The target is a DUF4326 domain-containing protein from Streptomyces.

Target sequence: MTHTPRRIKRERTPGWRLVNATTNPLGAVIVDRSSRYGNPFTIALAQELGYEQPREAAIGAFDTWLDGNRDMWQSDEGDRRRERILSSLHLLRGRDLACTCDEDDACHADVLIRRANAPDADEWAARVRARVDRQRATAGLPPLAAATAGADNGGGQ

Starting minibinder: MKSLADLSTEERINMFGYGIARRYRRLKRKKREAAAAGEPLSPEEEARYEKAKKKYRRVKRLRRKAR

Backbone model:
């Protein structure tokens, strides 16, 4: 039987270690805001904007944005951040995901677990990239790969 | 690539703000078209419009505070 990937709560206490928090043979990955996998849509802002369920709104925005909807963040920065997640999604497959959310709360890590471990993850990512490039074309922008190639200076893009 | 912590307040507001504005404009258009067709919105649809309008006003308020 294979280990089912699950969420792990990352504690901010001294001495907490990711390696000690998981029994998954494939290990775990930190996906909170300190990582490339962090949710750019904050619960606090959703609350200030009057969403009745701010946590769910922030997670829904993350899910919608990651799925290729540029309405959530119409910028090259947003497109490049999504692409950095998509290109690294395979690194999450089979692994536990650590974030600071309480275990009882919904979290953007739930979206990442679903997408990374789906049988169609590669096909889904390809559809997302096509959706993004169509929306970029409507806005008069070049395909993301062409824009990224011209701007690549190394580092984490 | 900037850290998520380095995004400006205005940038963060705009991330939610574009979708809020688009939803508000869509519901406003739906209300206008329903009225022209003689079939006004249901109370549930009207409540959705009013919630969207309220969020849109909050985006504008937060942008003013961020300037």
């Amino acid at each position: 039987m294979t280990h089912t990937p699950r969420r792990i709560k990352r504690e901010r206490t001294p001495g907490w270690r990711l390696v000690n928090a998981t029994t998954n043979p494939l290990g775990a990955v930190i996906v909170d805001r300190s990582s490339r996998y962090g949710n750019p849509f904050t619960i606090a802002l959703a609350q200030e904007l009057g969403y009745e369920q701010p946590r769910e709104a922030a997670i829904g925005a993350f899910d919608t944005w990651l799925d290729g909807n540029r309405d959530m963040w119409q910028s090259d920065e947003g497109d490049r951040r999504r692409e950095r997640i998509l290109s690294s999604l395979h690194l999450l497959r089979g692994r536990d995901l650590a974030c600071t959310c309480d275990e009882d709360d919904a979290c953007h890590a739930d979206v990442l677990i679903r997408r990374a471990n789906a049988p169609d993850a590669d096909e889904w990512a390809a559809r997302v990239r096509a959706r993004v490039d169509r929306q970029r074309a409507t806005a008069g922008l070049p395909p993301l790969a062409a824009a990224t190639a011209g701007a690549d200076n190394g580092g984490g893009q | 690539m900037k850290s998520l912590a380095d995004l400006s307040t205005e940038e963060r507001i705009n991330m939610f703000g574009y979708g809020i504005a688009r939803r508000y404009r869509r519901l406003k258009r739906k209300k206008r078209e329903a009225a022209a067709a003689g079939e006004p919105l249901s109370p549930e649809e009207e409540a959705r419009y009013e919630k969207a309008k309220k969020k849109y006003r909050r985006v504008k308020r937060l942008r003013r505070k961020a300037r």

All structures and binding outcomes here are computed predictions, and experiments might show something different.

## Mutant 1: M15H, K51L

After M15H and K51L, the binder shows a large predicted loss in affinity relative to the starting design. Met15, in helix 1, lies against the target's Pro40, Phe41 and Trp73, while Lys51, in helix 2, forms a salt bridge with target Glu52. The mutant cannot be placed reliably. Polar histidine may suit the hydrophobic patch poorly, but either swap could be responsible.

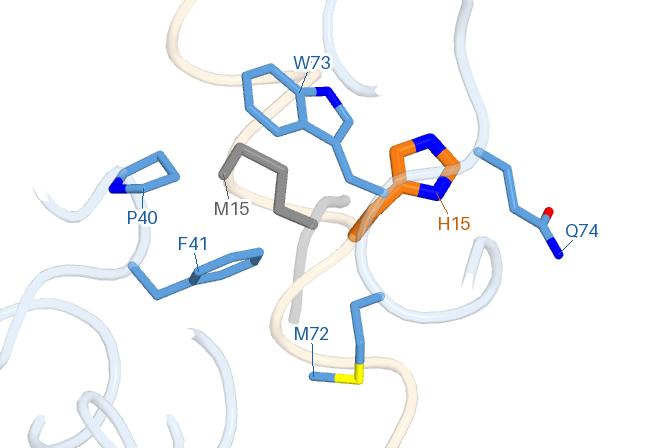
M15H, with the old side chain gray, the new one orange, and target Pro40, Phe41 and Trp73 among the blue residues. Throughout, dashed lines are the polar contacts of just the one model drawn; the discussion ignores those that don't recur across predictions.

## Mutant 2: K55Q

The K55Q mutant's predicted affinity increases. Like lysine, this helix 2 glutamine rests on target Tyr51, but it adds a hydrogen bond to the backbone of target Leu49. That bond may outweigh losses elsewhere, including binder Arg22's salt bridge to target Asp71. K55Q is carried forward.

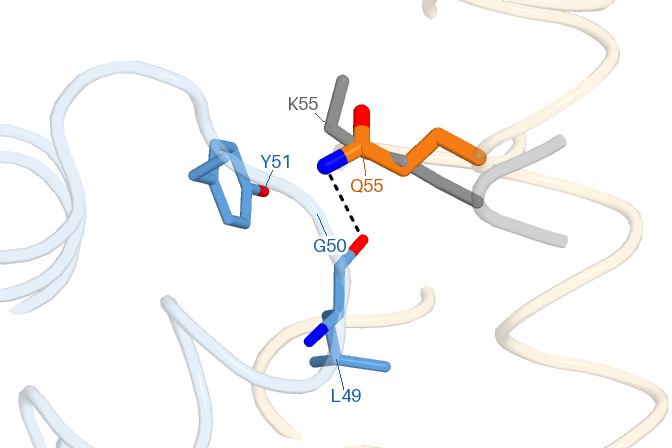
K55Q beside target Leu49, Gly50 and Tyr51.

## Mutant 3: M15F, R58Y

With M15F and R58Y, the modelled interaction suffers badly. Binder Arg58, in helix 2, hydrogen-bonds to the backbone of target Glu48 and contacts Leu49 and Gly50. No dependable binding mode emerges after the swaps, so losing that bond and crowding at position 15 both remain possible causes.

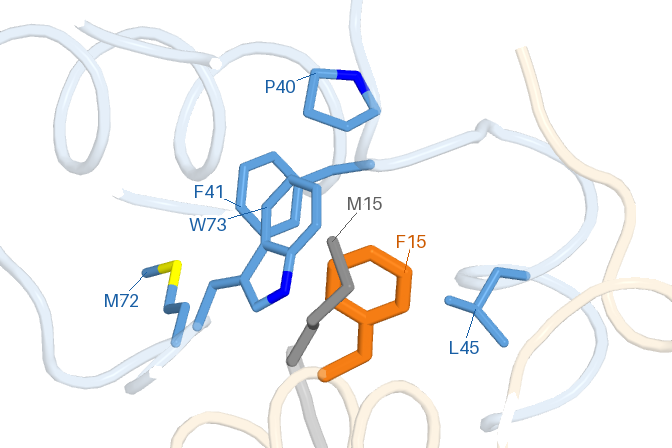
M15F among target Pro40, Phe41 and Trp73.

## Mutant 4: R12A

After R12A, the binder is expected to lose affinity relative to the best design so far. Arg12, in helix 1, only grazes target Pro40, Thr42 and Leu45, and alanine just brushes Leu45. Binder Tyr18 also loses its hydrogen bond to target Asp71, but the local contacts explain little.

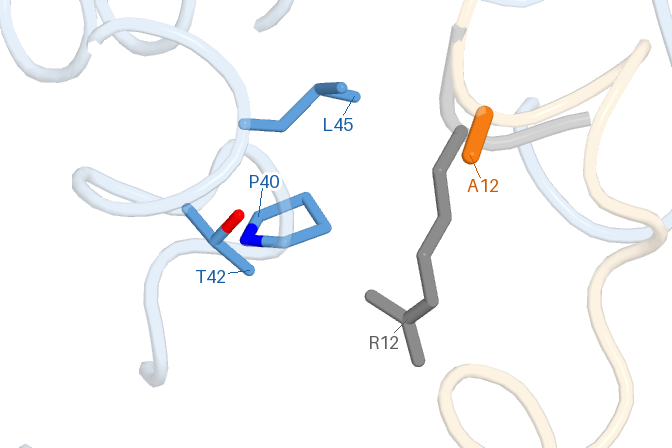
R12A near target Pro40, Thr42 and Leu45.

## Mutant 5: M15A

The M15A mutant's computed affinity drops sharply. Alanine still meets target Phe41 and Trp73 but no longer reaches Pro40, and hydrogen bonds from binder Tyr18 and Arg58 disappear. In this background, a methyl group seems to leave the patch underfilled.

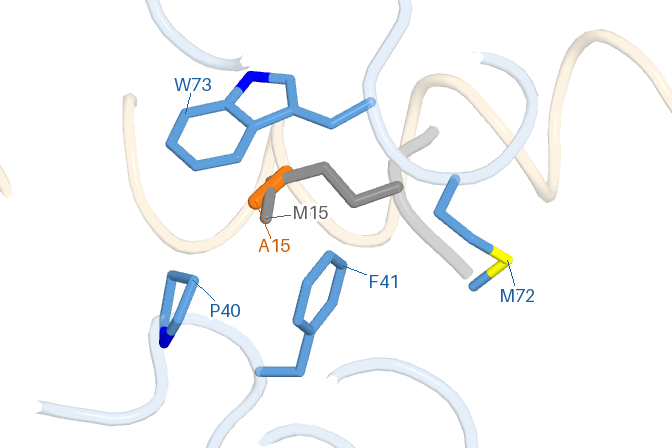
M15A facing target Pro40, Phe41 and Trp73.

## Mutant 6: Y18D

The predicted interaction suffers with Y18D. Tyr18, in helix 1, lies against target Asp71 and hydrogen-bonds to it, whereas aspartate only skims Asp71 and Gln74. Removing the ring and placing one acid near another probably costs more than binder Gly19's new backbone bond to Asp71 returns.

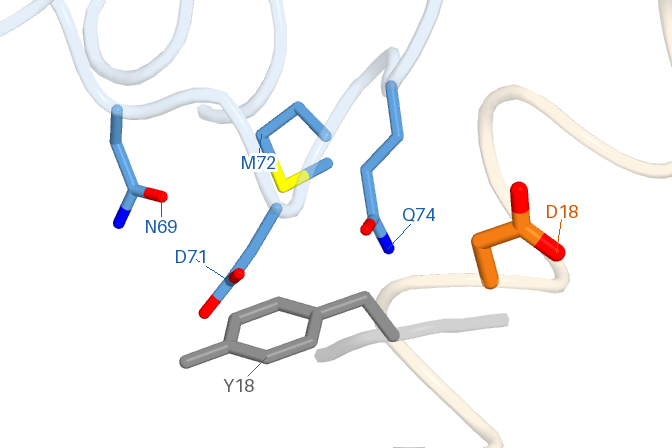
Y18D beside target Asp71 and Gln74.

## Mutant 7: L4S, M15R

After L4S and M15R, the binder shows a steep loss in predicted affinity. Leu4, in the N-terminal loop, contacts target Pro40 and Arg81; serine merely brushes Arg33. Arg15 keeps methionine's partners and adds a hydrogen bond to the Pro40 backbone. Lost loop packing and a charge in a hydrophobic patch could both contribute.

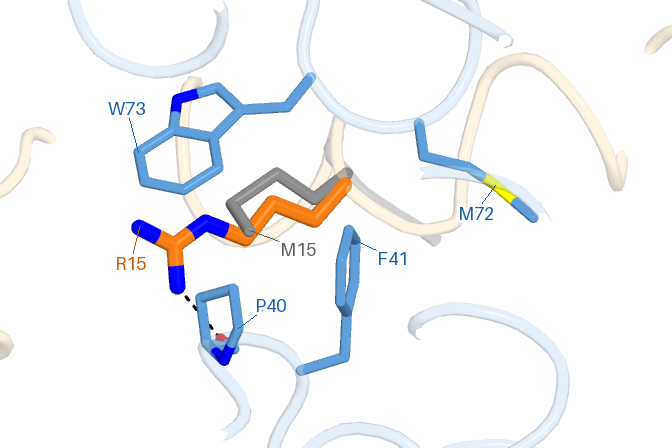
M15R against target Pro40, Phe41 and Trp73.

## Mutant 8: M15A, Y18D

With M15A and Y18D together, predicted affinity increases. Ala15 now reaches target Pro40 as well as Phe41 and Trp73. Asp18 trades tyrosine's partner, target Asp71, for Trp73 and Gln74, hydrogen-bonding with the latter. The binder's loop also gains hydrogen bonds to target Arg33 and Arg81.

Each swap is unfavorable alone, so the benefit belongs to the pair. Shrinking both side chains may let helix 1 settle in a way that either larger residue prevents. Both are carried forward.

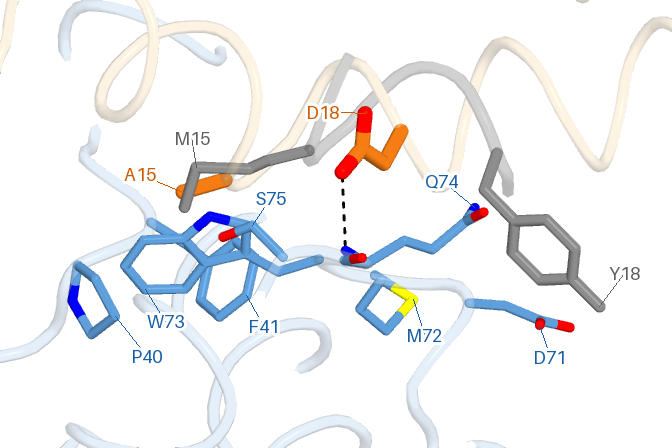
M15A and Y18D with target Pro40, Phe41, Asp71, Trp73 and Gln74.

## Mutant 9: A15N

The modelled interaction suffers severely with A15N. Alanine sits against target Pro40, Phe41 and Trp73, while the asparagine mutant finds no convincing placement. A larger, polar amide probably lacks room or hydrogen-bond partners among those rings.

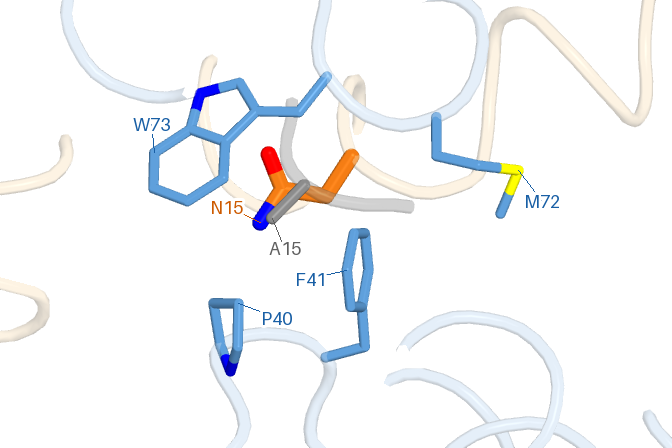
A15N among target Pro40, Phe41 and Trp73.

## Mutant 10: I20Y, R22E

After I20Y and R22E, both in helix 1, the binder is predicted to lose much affinity. Ile20 contacts target Leu49 and Tyr51, and Arg22 again has its salt bridge to target Asp71. The mutant sits differently, with Tyr20 on target Tyr51, Ala57 and Gly60, and Glu22 hydrogen-bonded to Asn69. Added bulk or repulsion from Asp71 could drive the shift.

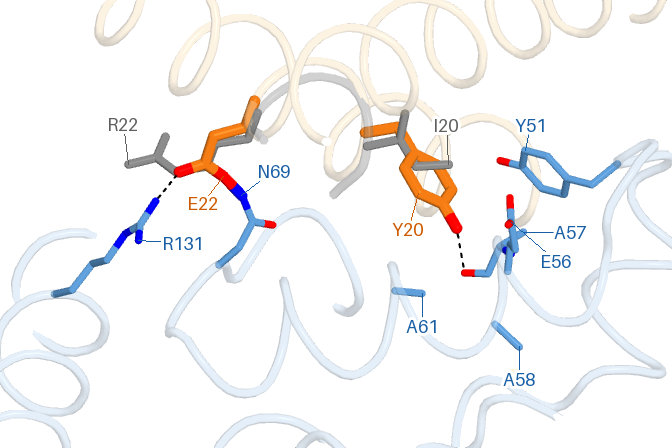
I20Y and R22E near target Tyr51, Ala57 and Asn69, with the old binder laid onto the new pose.

## Mutant 11: L4V, R22L

Computed affinity rises with L4V and R22L. Val4 keeps leucine's contacts with target Arg33 and Gly38 through Pro40, and adds a backbone hydrogen bond to Ser35. Binder Ala5 gains one to Arg33. Leu22 still touches target Asp71, while binder Arg26 takes over the salt bridge. A better-seated loop may explain the gain, though neither swap is tested alone. Both are carried forward.

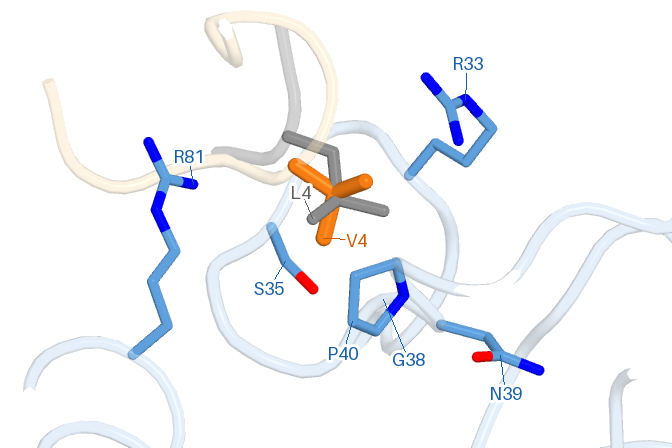
L4V beside target Arg33, Ser35 and Pro40.

## Mutant 12: D18H, R26L

The predicted interaction is essentially unaffected by D18H and R26L. Histidine reproduces aspartate's contacts with target Trp73 and Gln74, suggesting that position 18 needs no negative charge. Leu26, in helix 1, gives up the bridge to target Asp71, which is either dispensable or compensated for. Neither swap is kept.

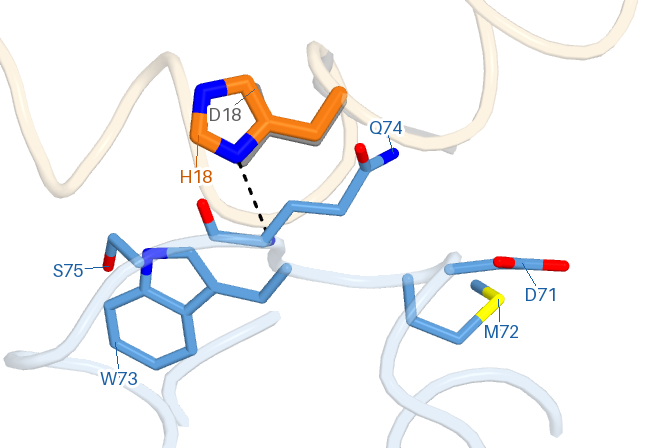
D18H next to target Trp73 and Gln74.

## Mutant 13: A15F, R26K

After A15F and R26K, expected affinity falls far below that of the best design so far. There is no trustworthy arrangement to inspect. Lysine preserves the charge that pairs with target Asp71, so phenylalanine crowding target Pro40, Phe41 and Trp73 is the likelier cause, though unproven.

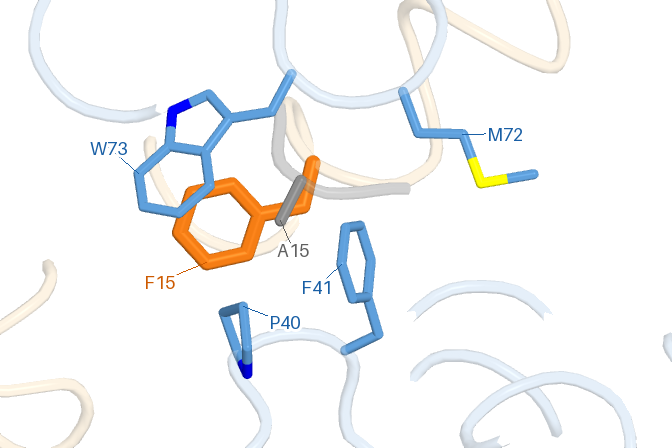
A15F facing target Pro40, Phe41 and Trp73.

## Mutant 14: K2Y, A15L

Modelled affinity decreases greatly with K2Y and A15L. Lys2, in the loop, hardly reaches the target, whereas Tyr2 contacts target Arg84 and bonds through its backbone to Arg81. Leu15 retains alanine's partners, but binder Val4 and Ala5 lose backbone bonds to target Ser35 and Arg33, respectively. Either larger side chain could be unseating the loop.

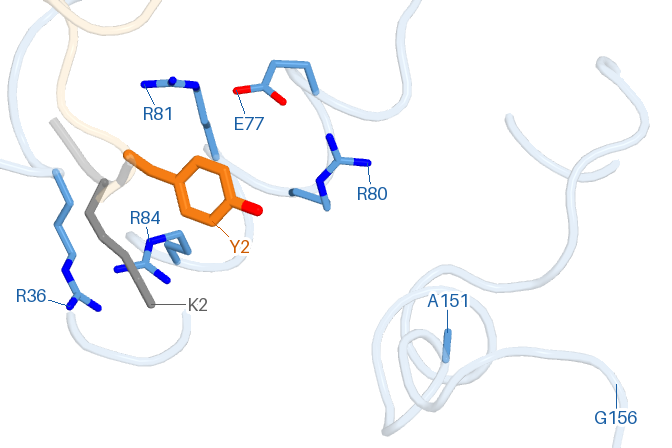
K2Y near target Arg36, Arg81 and Arg84.

## Mutant 15: L7K, R58K

The computed interaction suffers with L7K and R58K. Loop residue Leu7 nestles against target Trp73, Glu77 and Arg81; lysine makes no lasting contact, and binder Ser3 loses its hold too. Lys58 keeps arginine's contact with target Leu49, which points tentatively to position 7.

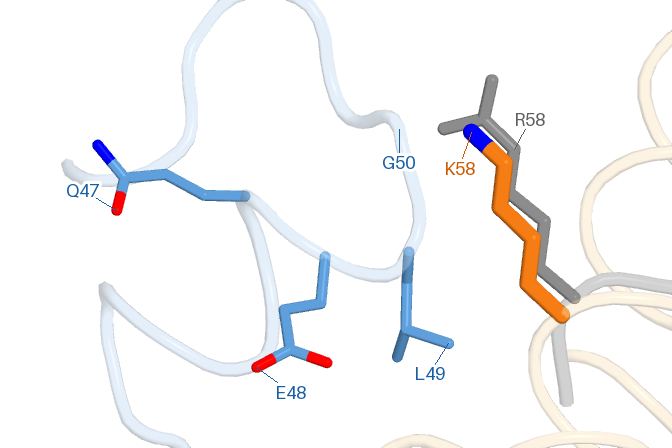
R58K beside target Glu48, Leu49 and Gly50.

## Mutant 16: E10L

After E10L, predicted affinity is about level with the best design so far. Neither side chain at this helix 1 position steadily engages the target, which probably explains the indifference. The swap is not kept.

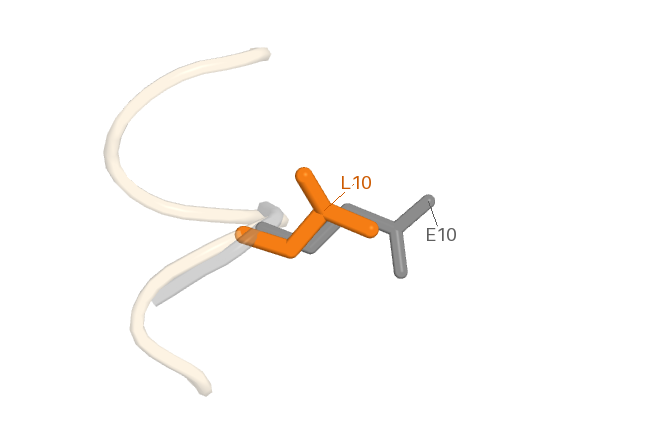
E10L, with no target residue close enough to draw.

## What the predictions favor

The overall best is mutant 11, which carries L4V, M15A, Y18D, R22L and K55Q and is predicted to bind far better than the start.

Final sequence: MKSVADLSTEERINAFGDGIALRYRRLKRKKREAAAAGEPLSPEEEARYEKAKKQYRRVKRLRRKAR

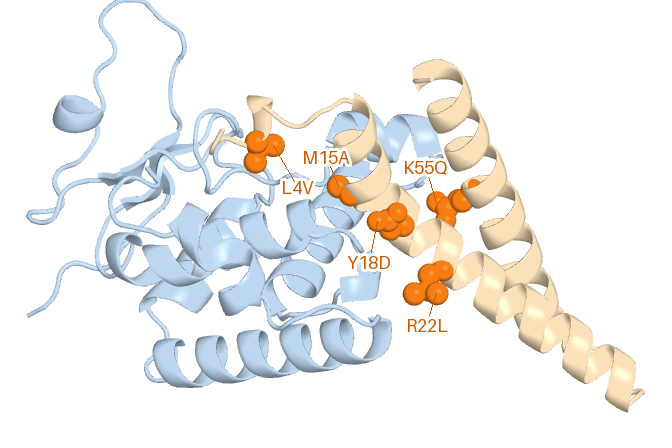
The final complex, with the target pale blue, the binder pale orange and side chains that differ from the start as orange spheres.

The predictions favor a closely fitted nonpolar residue at binder position 15, facing target Pro40, Phe41 and Trp73. Its size depends on position 18: methionine is preferred alongside Tyr18, but alanine with Asp18 does better still. Histidine also appears acceptable at 18, where it keeps the hydrogen bonds to target Gln74.

In the binder's loop, they favor hydrophobic residues at 4 and 7, with backbone bonds to target Arg33, Ser35 and Arg81. Around target Leu49 and Tyr51, the binder supplies hydrophobic Phe16 (never varied) and Ile20, plus a hydrogen-bonding glutamine at 55. Arg12 is worth keeping despite its sparse contacts, while the salt bridge to target Asp71 appears movable.

The clearest things to avoid in the binder are asparagine at 15 and making only one of M15A and Y18D. Aromatic residues, leucine or arginine at 15, polar residues at 4 or 7, and Tyr20 with Glu22 also fare poorly in the predictions, though that evidence comes only from double swaps.